# Side-chain swaps in a minibinder against a DAGKc domain-containing protein

The target was a DAGKc domain-containing protein from Limosilactobacillus.

Target sequence: MKKYLFLINPAAGSGKAADVWCLLQTLLAKENVDYDFCFSKHPGHPRAIANDTGKQRKYGCLVVVGGDGTLHEVIDGLYQQAKQEKMMVAYIPAGTGNDFARGYGISTDPRIALQQVLKNDRPWEINIGCFQELNSGKHGIFLNNIGIGFDAAIVHATNHSRLKSFLNYHHLGTLSYIAKAIHVFFTQPTFQTVIKDRTGVVTLSRTFLLITSNHPYIGGGIVLAPDAKIDHHELELVVVEKRNWWSLLVAMLMFAGGRLIYSRQARVVHARKLEYQIGSPQDCQLDGEEPGKMPYYLRLTCDSYPFWEKPL

Starting minibinder sequence: DDDDDDEDIRRRFRRFLARYRRGKARNDGWTDEEWIRRFIREFRDVDGRRFIRLFLEFADEMAR

Folding the sequences together gives this model.
């Protein structure tokens, strides 16, 4: 039985993952590591590979080389196998956002990230979020966060922007994000949210954004929840209501500066289980993906997954 | 130098606030949404991290 299977998404990071893999092969050969490898070919393929790998029990650890989306698919594929002993996973980031790597303490240098895997001596139980959408019956996981409102609207605007191609051609991708954030700031409506947790029920009438997170980071390195720990087995919900335009601007600039939780407009809820119901159709982002616009009714719980990678 | 640039931006914030207050006092018909769009446009030349730091300092001073 080989210890490692490397799953590479060569398209991740606009091809960066293929270059990372070439380097890793050299390092693995130098260290005389026993491994197999495979490449994902399309969206959904990492999930299928992970599912099959978990059933076969040929490997001790599945090492993901790609972005947070690839990692999401792999863990989702393994997690859906119900009550079986969970296969160990490790991550070598080769994407662009790297929020999971920041939250877990994984280096963005492939040489160091590989050593965090190879020098590891025990499994590390990390926080994963689980959701159930009670209107549709859909369920799944989130590794980083699930967001509704302003955050999700920025994701939507960014994914569907003609301006993105122009700015990327000139290496101005950051300006595209900022322009979309400004536009969304002015167009995002407020909405009603009913939040339930162990302590009771709260109704908020002017919600602007609502983000549930497993760890501190969002949006490619912005600190959302500085007290959140990936190993605390607890979800952190951050909700912002709009009081007026100027205070909302201050709150959103505090968000960009990594200080949102100190805003008077922000409410923070810590829970192992929570529900919330959205009074009108809103965009949702789930680990950066878009499940669609709807009046979400979510039940969120916290679970754990064993990682084979020593944190920094 | 950086301290001189920061002070120039602070002066620009104070000038903008003065214009905003005059506009509201005269009831010029501009909504706060329109004023914020104008604010963002006027400071487009300022680096984003510098703008965030200085504006949040300015907003805190105004709240005292």
């Amino acid at each position: 039985m080989k210890k490692y299977l490397f799953l590479i998404n060569p398209a991740a990071g606009s091809g960066k993952a293929a270059d990372v893999w070439c380097l890793l092969q050299t390092l693995l050969a130098k260290e005389n590591v026993d491994y197999d490898f495979c490449f994902s070919k399309h969206p959904g393929h990492p999930r299928a590979i992970a599912n099959d790998t978990g059933k076969q029990r040929k490997y001790g650890c599945l090492v993901v080389v790609g972005g947070d989306g690839t990692l999401h698919e792999v863990i989702d594929g393994l997690y859906q196998q119900a009550k079986q002993e969970k296969m160990m996973v490790a991550y070598i980031p080769a994407g662009t956002g790297n929020d999971f790597a920041r939250g877990y303490g994984i280096s963005t240098d492939p040489r160091i990230a590989l050593q965090q895997v190879l020098k590891n001596d025990r499994p590390w139980e990390i926080n994963i979020g689980c959701f159930q959408e009670l209107n549709s019956g859909k369920h799944g996981i989130f590794l980083n966060n699930i967001g509704i409102g302003f955050d999700a609207a920025i994701v939507h605007a960014t994914n569907h922007s003609r301006l993105k191609s122009f700015l990327n051609y000139h290496h101005l991708g950051t300006l595209s994000y900022i322009a979309k954030a400004i536009h969304v700031f002015f167009t995002q409506p407020t909405f009603q949210t009913v939040i339930k947790d162990r302590t009771g029920v709260v109704t908020l009438s002017r919600t602007f954004l609502l983000i549930t997170s497993n760890h501190p980071y969002i949006g490619g390195g912005i600190v959302l929840a500085p007290d959140a720990k990936i190993d605390h087995h607890e979800l952190e919900l951050v909700v912002v209501e709009k009081r007026n335009w100027w205070s909302l601007l201050v709150a959103m600039l505090m968000f960009a500066g990594g200080r949102l939780i100190y805003s008077r407009q922000a409410r923070v809820v810590h829970a192992r289980k929570l529900e919330y119901q959205i009074g009108s159709p809103q965009d949702c982002q789930l680990d950066g993906e878009e499940p669609g616009k709807m009046p979400y009714y979510l039940r969120l719980t916290c679970d754990s997954y064993p990682f084979w990678e020593k944190p920094l | 130098d950086d301290d001189d640039d920061d002070e120039d931006i602070r002066r620009r914030f104070r000038r903008f606030l003065a214009r905003y207050r005059r506009g509201k006092a005269r009831n010029d018909g501009w909504t706060d949404e329109e004023w914020i769009r104008r604010f963002i446009r006027e400071f487009r030349d300022v680096d984003g991290r510098r703008f965030i730091r200085l504006f949040l300092e300015f907003a805190d001073e105004m709240a005292r």

Every structure, gain and loss described here was estimated by computation, not measured.

## The binder helices facing target Phe186, Trp246 and Leu253

In round 1, E33F+F51Y was predicted to be severely damaging. In the parent sequence, the best design so far, Glu33 on helix 2 lay against target Phe186 and Trp245, while Phe51 on helix 3 met target Leu253. The variant could not be placed reliably on the target. A bulky ring at 33 may have crowded its neighbours, or a hydroxyl at 51 may have suited the nonpolar surface poorly.

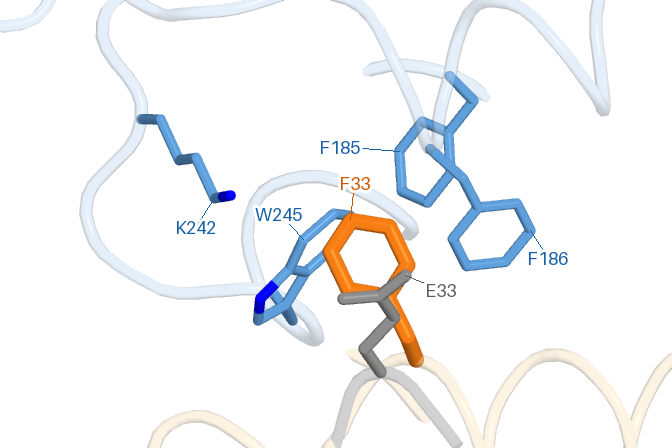
E33F overlaid on the parent's pose, with the old side chain gray, the new one orange, and target Phe185, Phe186, Lys242 and Trp245 blue. Only one of the repeated predictions is pictured each time, with dashes for its possible hydrogen bonds; only those that persist from model to model count as bonds in the text.

Round 2 tried F51L+L56E, which came out as damaging. Binder Phe51 and Leu56 had both touched target Leu253, with Leu56 also reaching Met254. The new contacts were uncertain. Shrinking one hydrophobic side chain and giving the other a charge could each have disturbed this greasy patch.

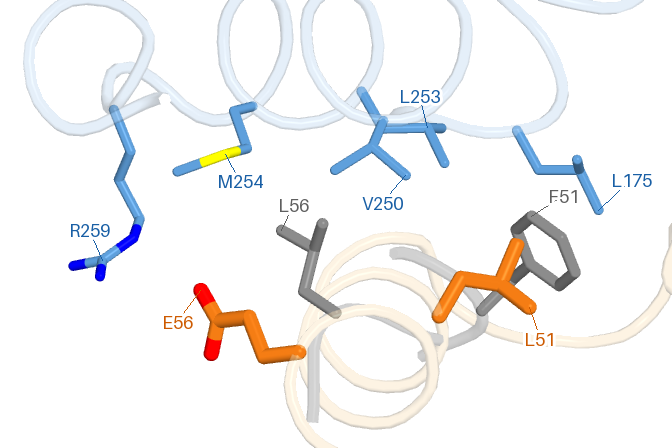
F51L+L56E near target Val250, Leu253, Met254 and Arg259.

For Y20L+R37T, in round 3, the prediction was highly damaging. Tyr20 on binder helix 1 had rested against target Trp246 and hydrogen-bonded to it, while Arg37 on helix 2 lay along target Phe186. No dependable arrangement emerged for the variant. Leucine lacks tyrosine's hydroxyl and threonine lacks arginine's reach, so either loss could have mattered.

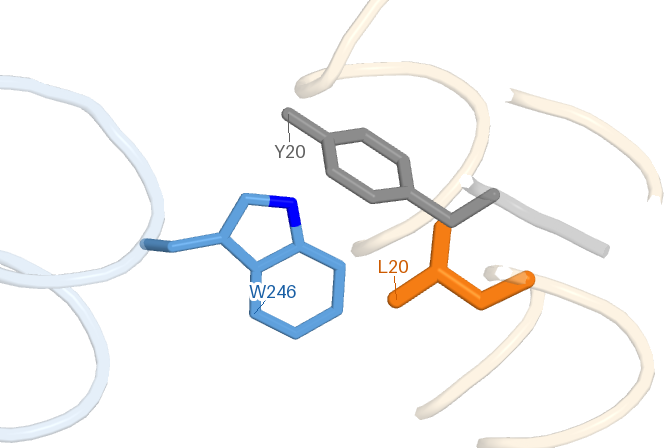
Y20L beside target Trp246.

The lone swap of round 4, F55L, was predicted to be severely damaging. From binder helix 3, Phe55 had spanned target Leu249, Val250 and Leu253, and with leucine the binder's placement became uncertain. Since leucine is also hydrophobic, the ring's size and flat shape probably mattered.

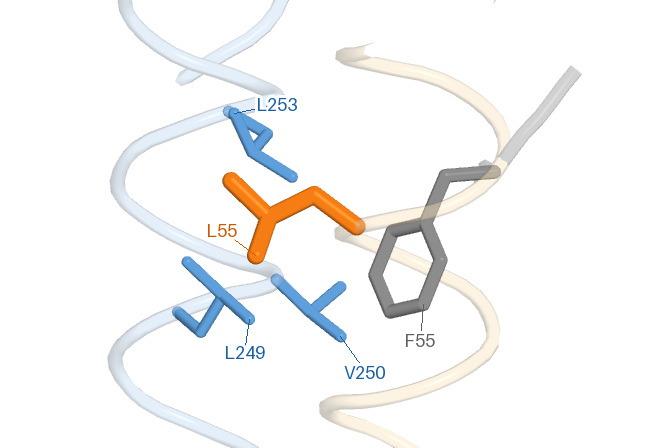
F55L overlaid on the parent's pose, with target Leu249, Val250 and Leu253.

## Helix 3 and the loop before helix 2

Round 5 brought D28P+I52V, a pair computed to be damaging. Binder position 28, in the loop, made no lasting target contact as aspartate or proline. On helix 3, Val52 still met target Leu253, as Ile52 had. The unchanged partners left the loss unexplained, although the smaller valine may have fitted less snugly.

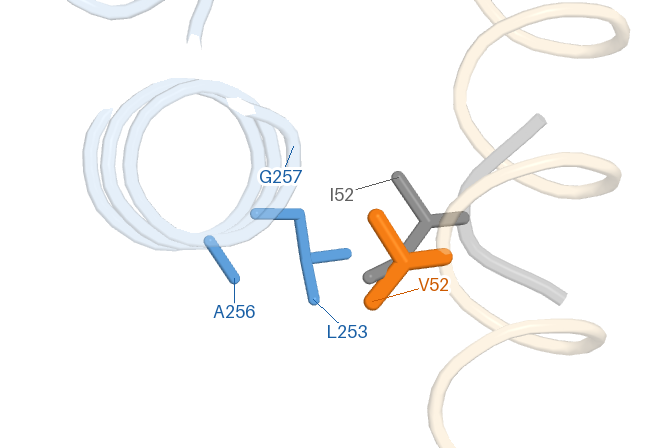
I52V near target Leu253, Ala256 and Gly257.

A59E, in round 6, was predicted to be very damaging. Ala59 on binder helix 3 had only grazed target Val250, and the variant had no well-defined position on the target. A longer, charged side chain may have been hard to accommodate beside a nonpolar valine.

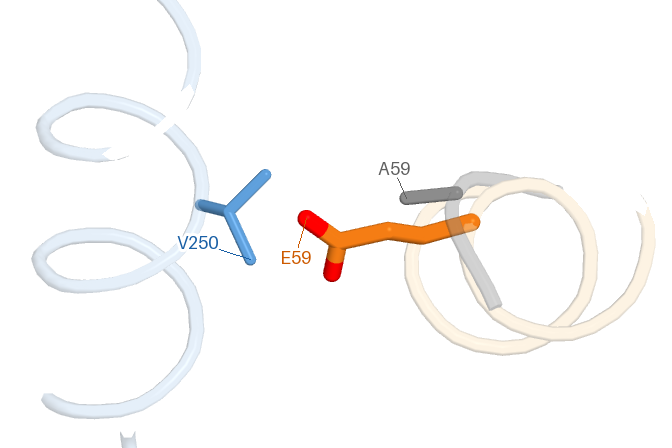
A59E superimposed on the parent's pose beside target Val250.

Round 7 tested I52V alone, and the prediction was severely damaging. Binder Ile52 had leaned on target Leu253, but this time no trustworthy contacts could be assigned to the valine. Removing one carbon was apparently enough to hurt. The milder loss in round 5 suggested that Pro28 had partly cushioned this swap, by a route the contacts did not reveal.

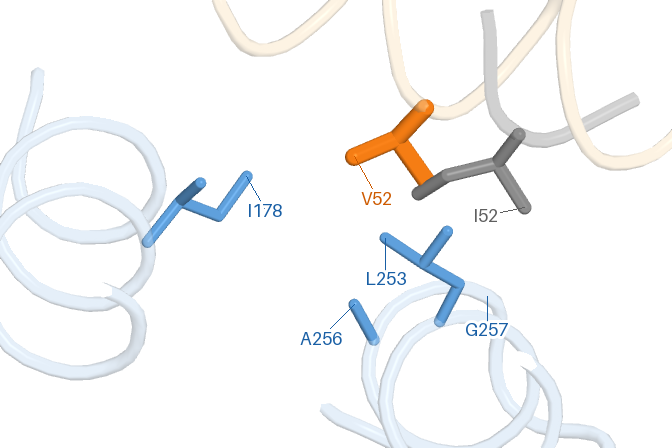
I52V with target Ile178, Leu253, Ala256 and Gly257.

In round 8, F55V was computed to be highly damaging. The binder's ring had covered target Leu249, Val250 and Leu253, whereas the valine variant could not be positioned with confidence. Valine is short and favors helices less, but leucine had also fared badly, so lost aromatic surface was the likelier shared cause.

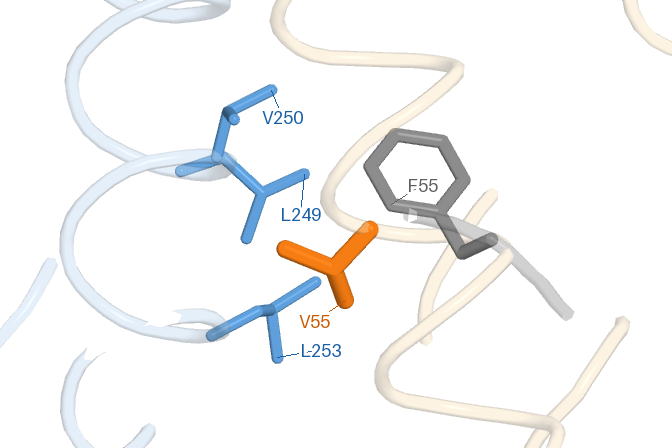
F55V laid onto the parent's pose, with target Leu249, Val250 and Leu253.

Round 9 combined D32E+L56Y, with a damaging predicted effect. Asp32 on binder helix 2 had adjoined target Trp246, and binder Leu56 had met target Leu253 and Met254. The variant's geometry was unresolved. Both swaps enlarged a contacting side chain, so crowding was plausible at either site.

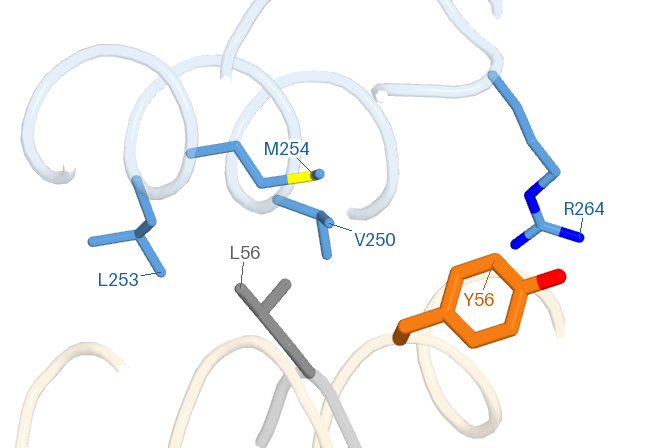
L56Y among target Val250, Leu253, Met254 and Arg264.

## Around target Trp245, Trp246 and Val250

W35F, the swap in round 10, was predicted to be severely damaging. Trp35 on binder helix 2 had merely brushed target Trp246, yet phenylalanine left no reliable model of the complex. So faint a contact hardly explained the loss; the larger ring may instead have supported the binder's own fold.

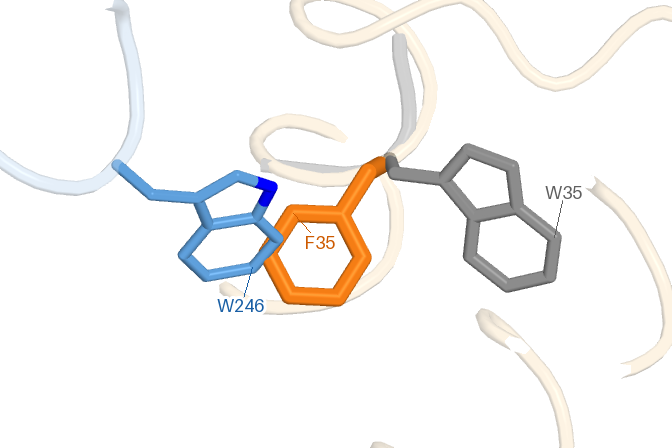
W35F overlaid on the parent's pose next to target Trp246.

Round 11 introduced N27D+I36V, which was predicted to be strongly advantageous. Binder loop position 27 had no persistent target contact before or after. On helix 2, Val36 kept isoleucine's contacts with target Phe186, Trp245 and Trp246, while Phe16 on binder helix 1 newly reached Trp246. The smaller valine may have let the aromatic cluster settle closer, or Asp27 may have influenced the loop, but neither swap was tested alone. This variant became the parent sequence.

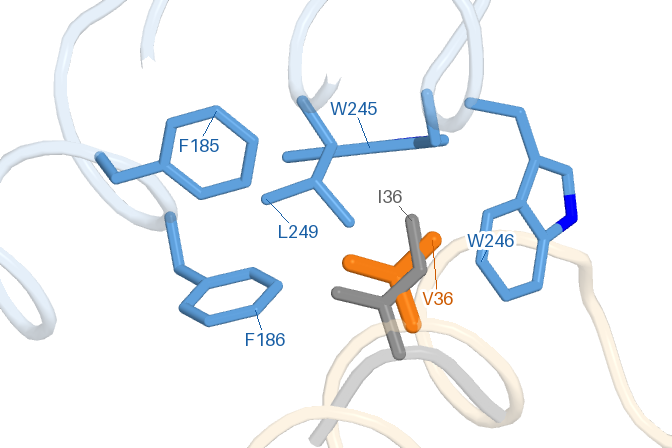
I36V among target Phe185, Phe186, Trp245, Trp246 and Leu249.

Against that new parent sequence, E7A+A59E in round 12 came out as very damaging. Glu7 on binder helix 1 had lacked a steady target partner, and binder Ala59 had lightly touched target Val250. The variant's placement was doubtful. Given round 6, Glu59 was the likelier culprit, though a contribution from Ala7 remained possible.

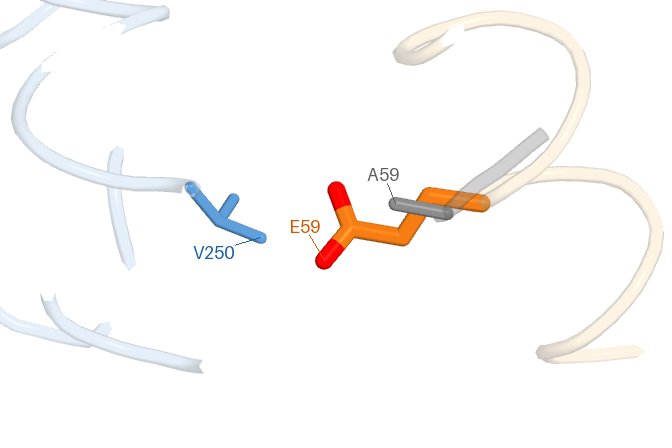
A59E laid onto the parent's pose near target Val250.

In round 13, T31S was predicted to be advantageous. Neither threonine nor serine at this binder loop position engaged the target consistently, so contacts did not account for the gain. Serine often caps the start of a helix and might have suited the entry into helix 2. The swap joined N27D+I36V in the parent sequence.

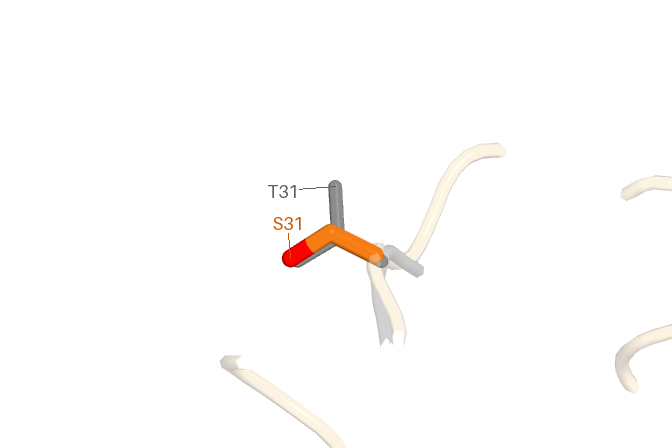
T31S, with no target residue near enough to be drawn.

D32L followed in round 14 and was computed to be severely damaging. In the current parent sequence, Asp32 lay against target Trp245 and Trp246; with leucine, no convincing bound arrangement emerged. Although leucine often suits aromatic neighbours, aspartate can stabilize a helix's first turn, and that role may have mattered more here.

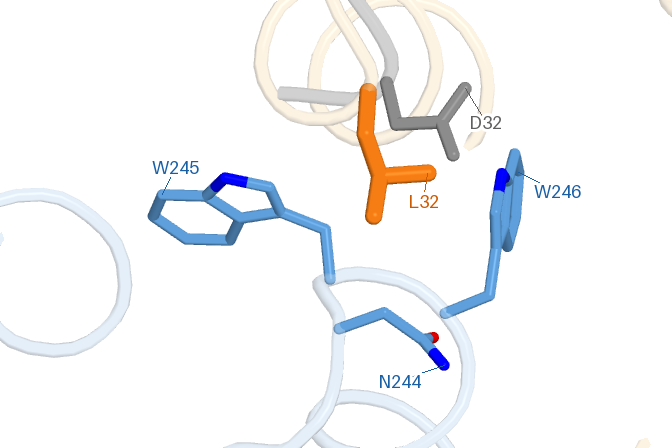
D32L beside target Asn244, Trp245 and Trp246.

Round 15 paired L17M+F55L, for a highly damaging prediction. Leu17 on binder helix 1 had made no sustained target contact, whereas binder Phe55 still covered target Leu249, Val250 and Leu253. The new contacts could not be established. Losing the ring probably explained the result, as in rounds 4 and 8, though Met17 was never tested separately.

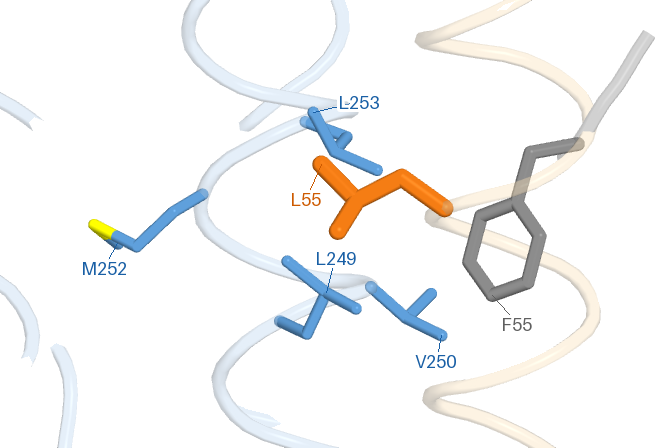
F55L superimposed on the parent's pose, with target Leu249, Val250, Met252 and Leu253.

## The interface as a whole

The best design carried N27D+T31S+I36V. Together these swaps were predicted to be strongly advantageous relative to the start, and the interface was modelled with confidence.

Final minibinder sequence: DDDDDDEDIRRRFRRFLARYRRGKARDDGWSDEEWVRRFIREFRDVDGRRFIRLFLEFADEMAR

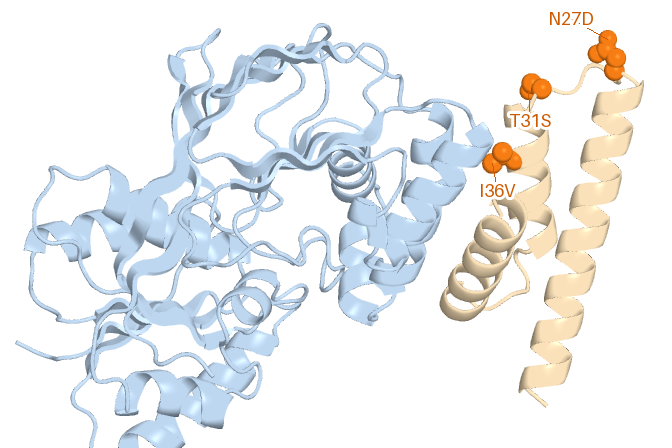
The whole final complex, with the target pale blue, the binder pale orange and the side chains changed by N27D+T31S+I36V as orange spheres.

The predictions favored a binder that closely covered the target's hydrophobic helical surface. Binder Phe16, Tyr20, Asp32, Val36 and Phe39 surrounded target Trp246, with Tyr20 supplying a hydrogen bond. Binder Glu33, Val36, Arg37 and Ile40 covered target Phe186. On helix 3, the nonpolar Phe51, Ile52, Phe55 and Leu56 gathered around target Leu253.

Single swaps favored phenylalanine over smaller aliphatic residues at binder position 55, isoleucine over valine at 52, tryptophan over phenylalanine at 35 and aspartate over leucine at 32. They also argued against glutamate in place of the small Ala59. Evidence at 20, 33, 37, 51 and 56 came only from paired swaps and was less specific.

The predicted gains came from modest changes in and near the loop before helix 2: serine at 31, and valine at 36 together with aspartate at 27. Overall, the predictions favored keeping those changes and the aromatic side chains, while avoiding smaller or charged residues on the hydrophobic face of helix 3.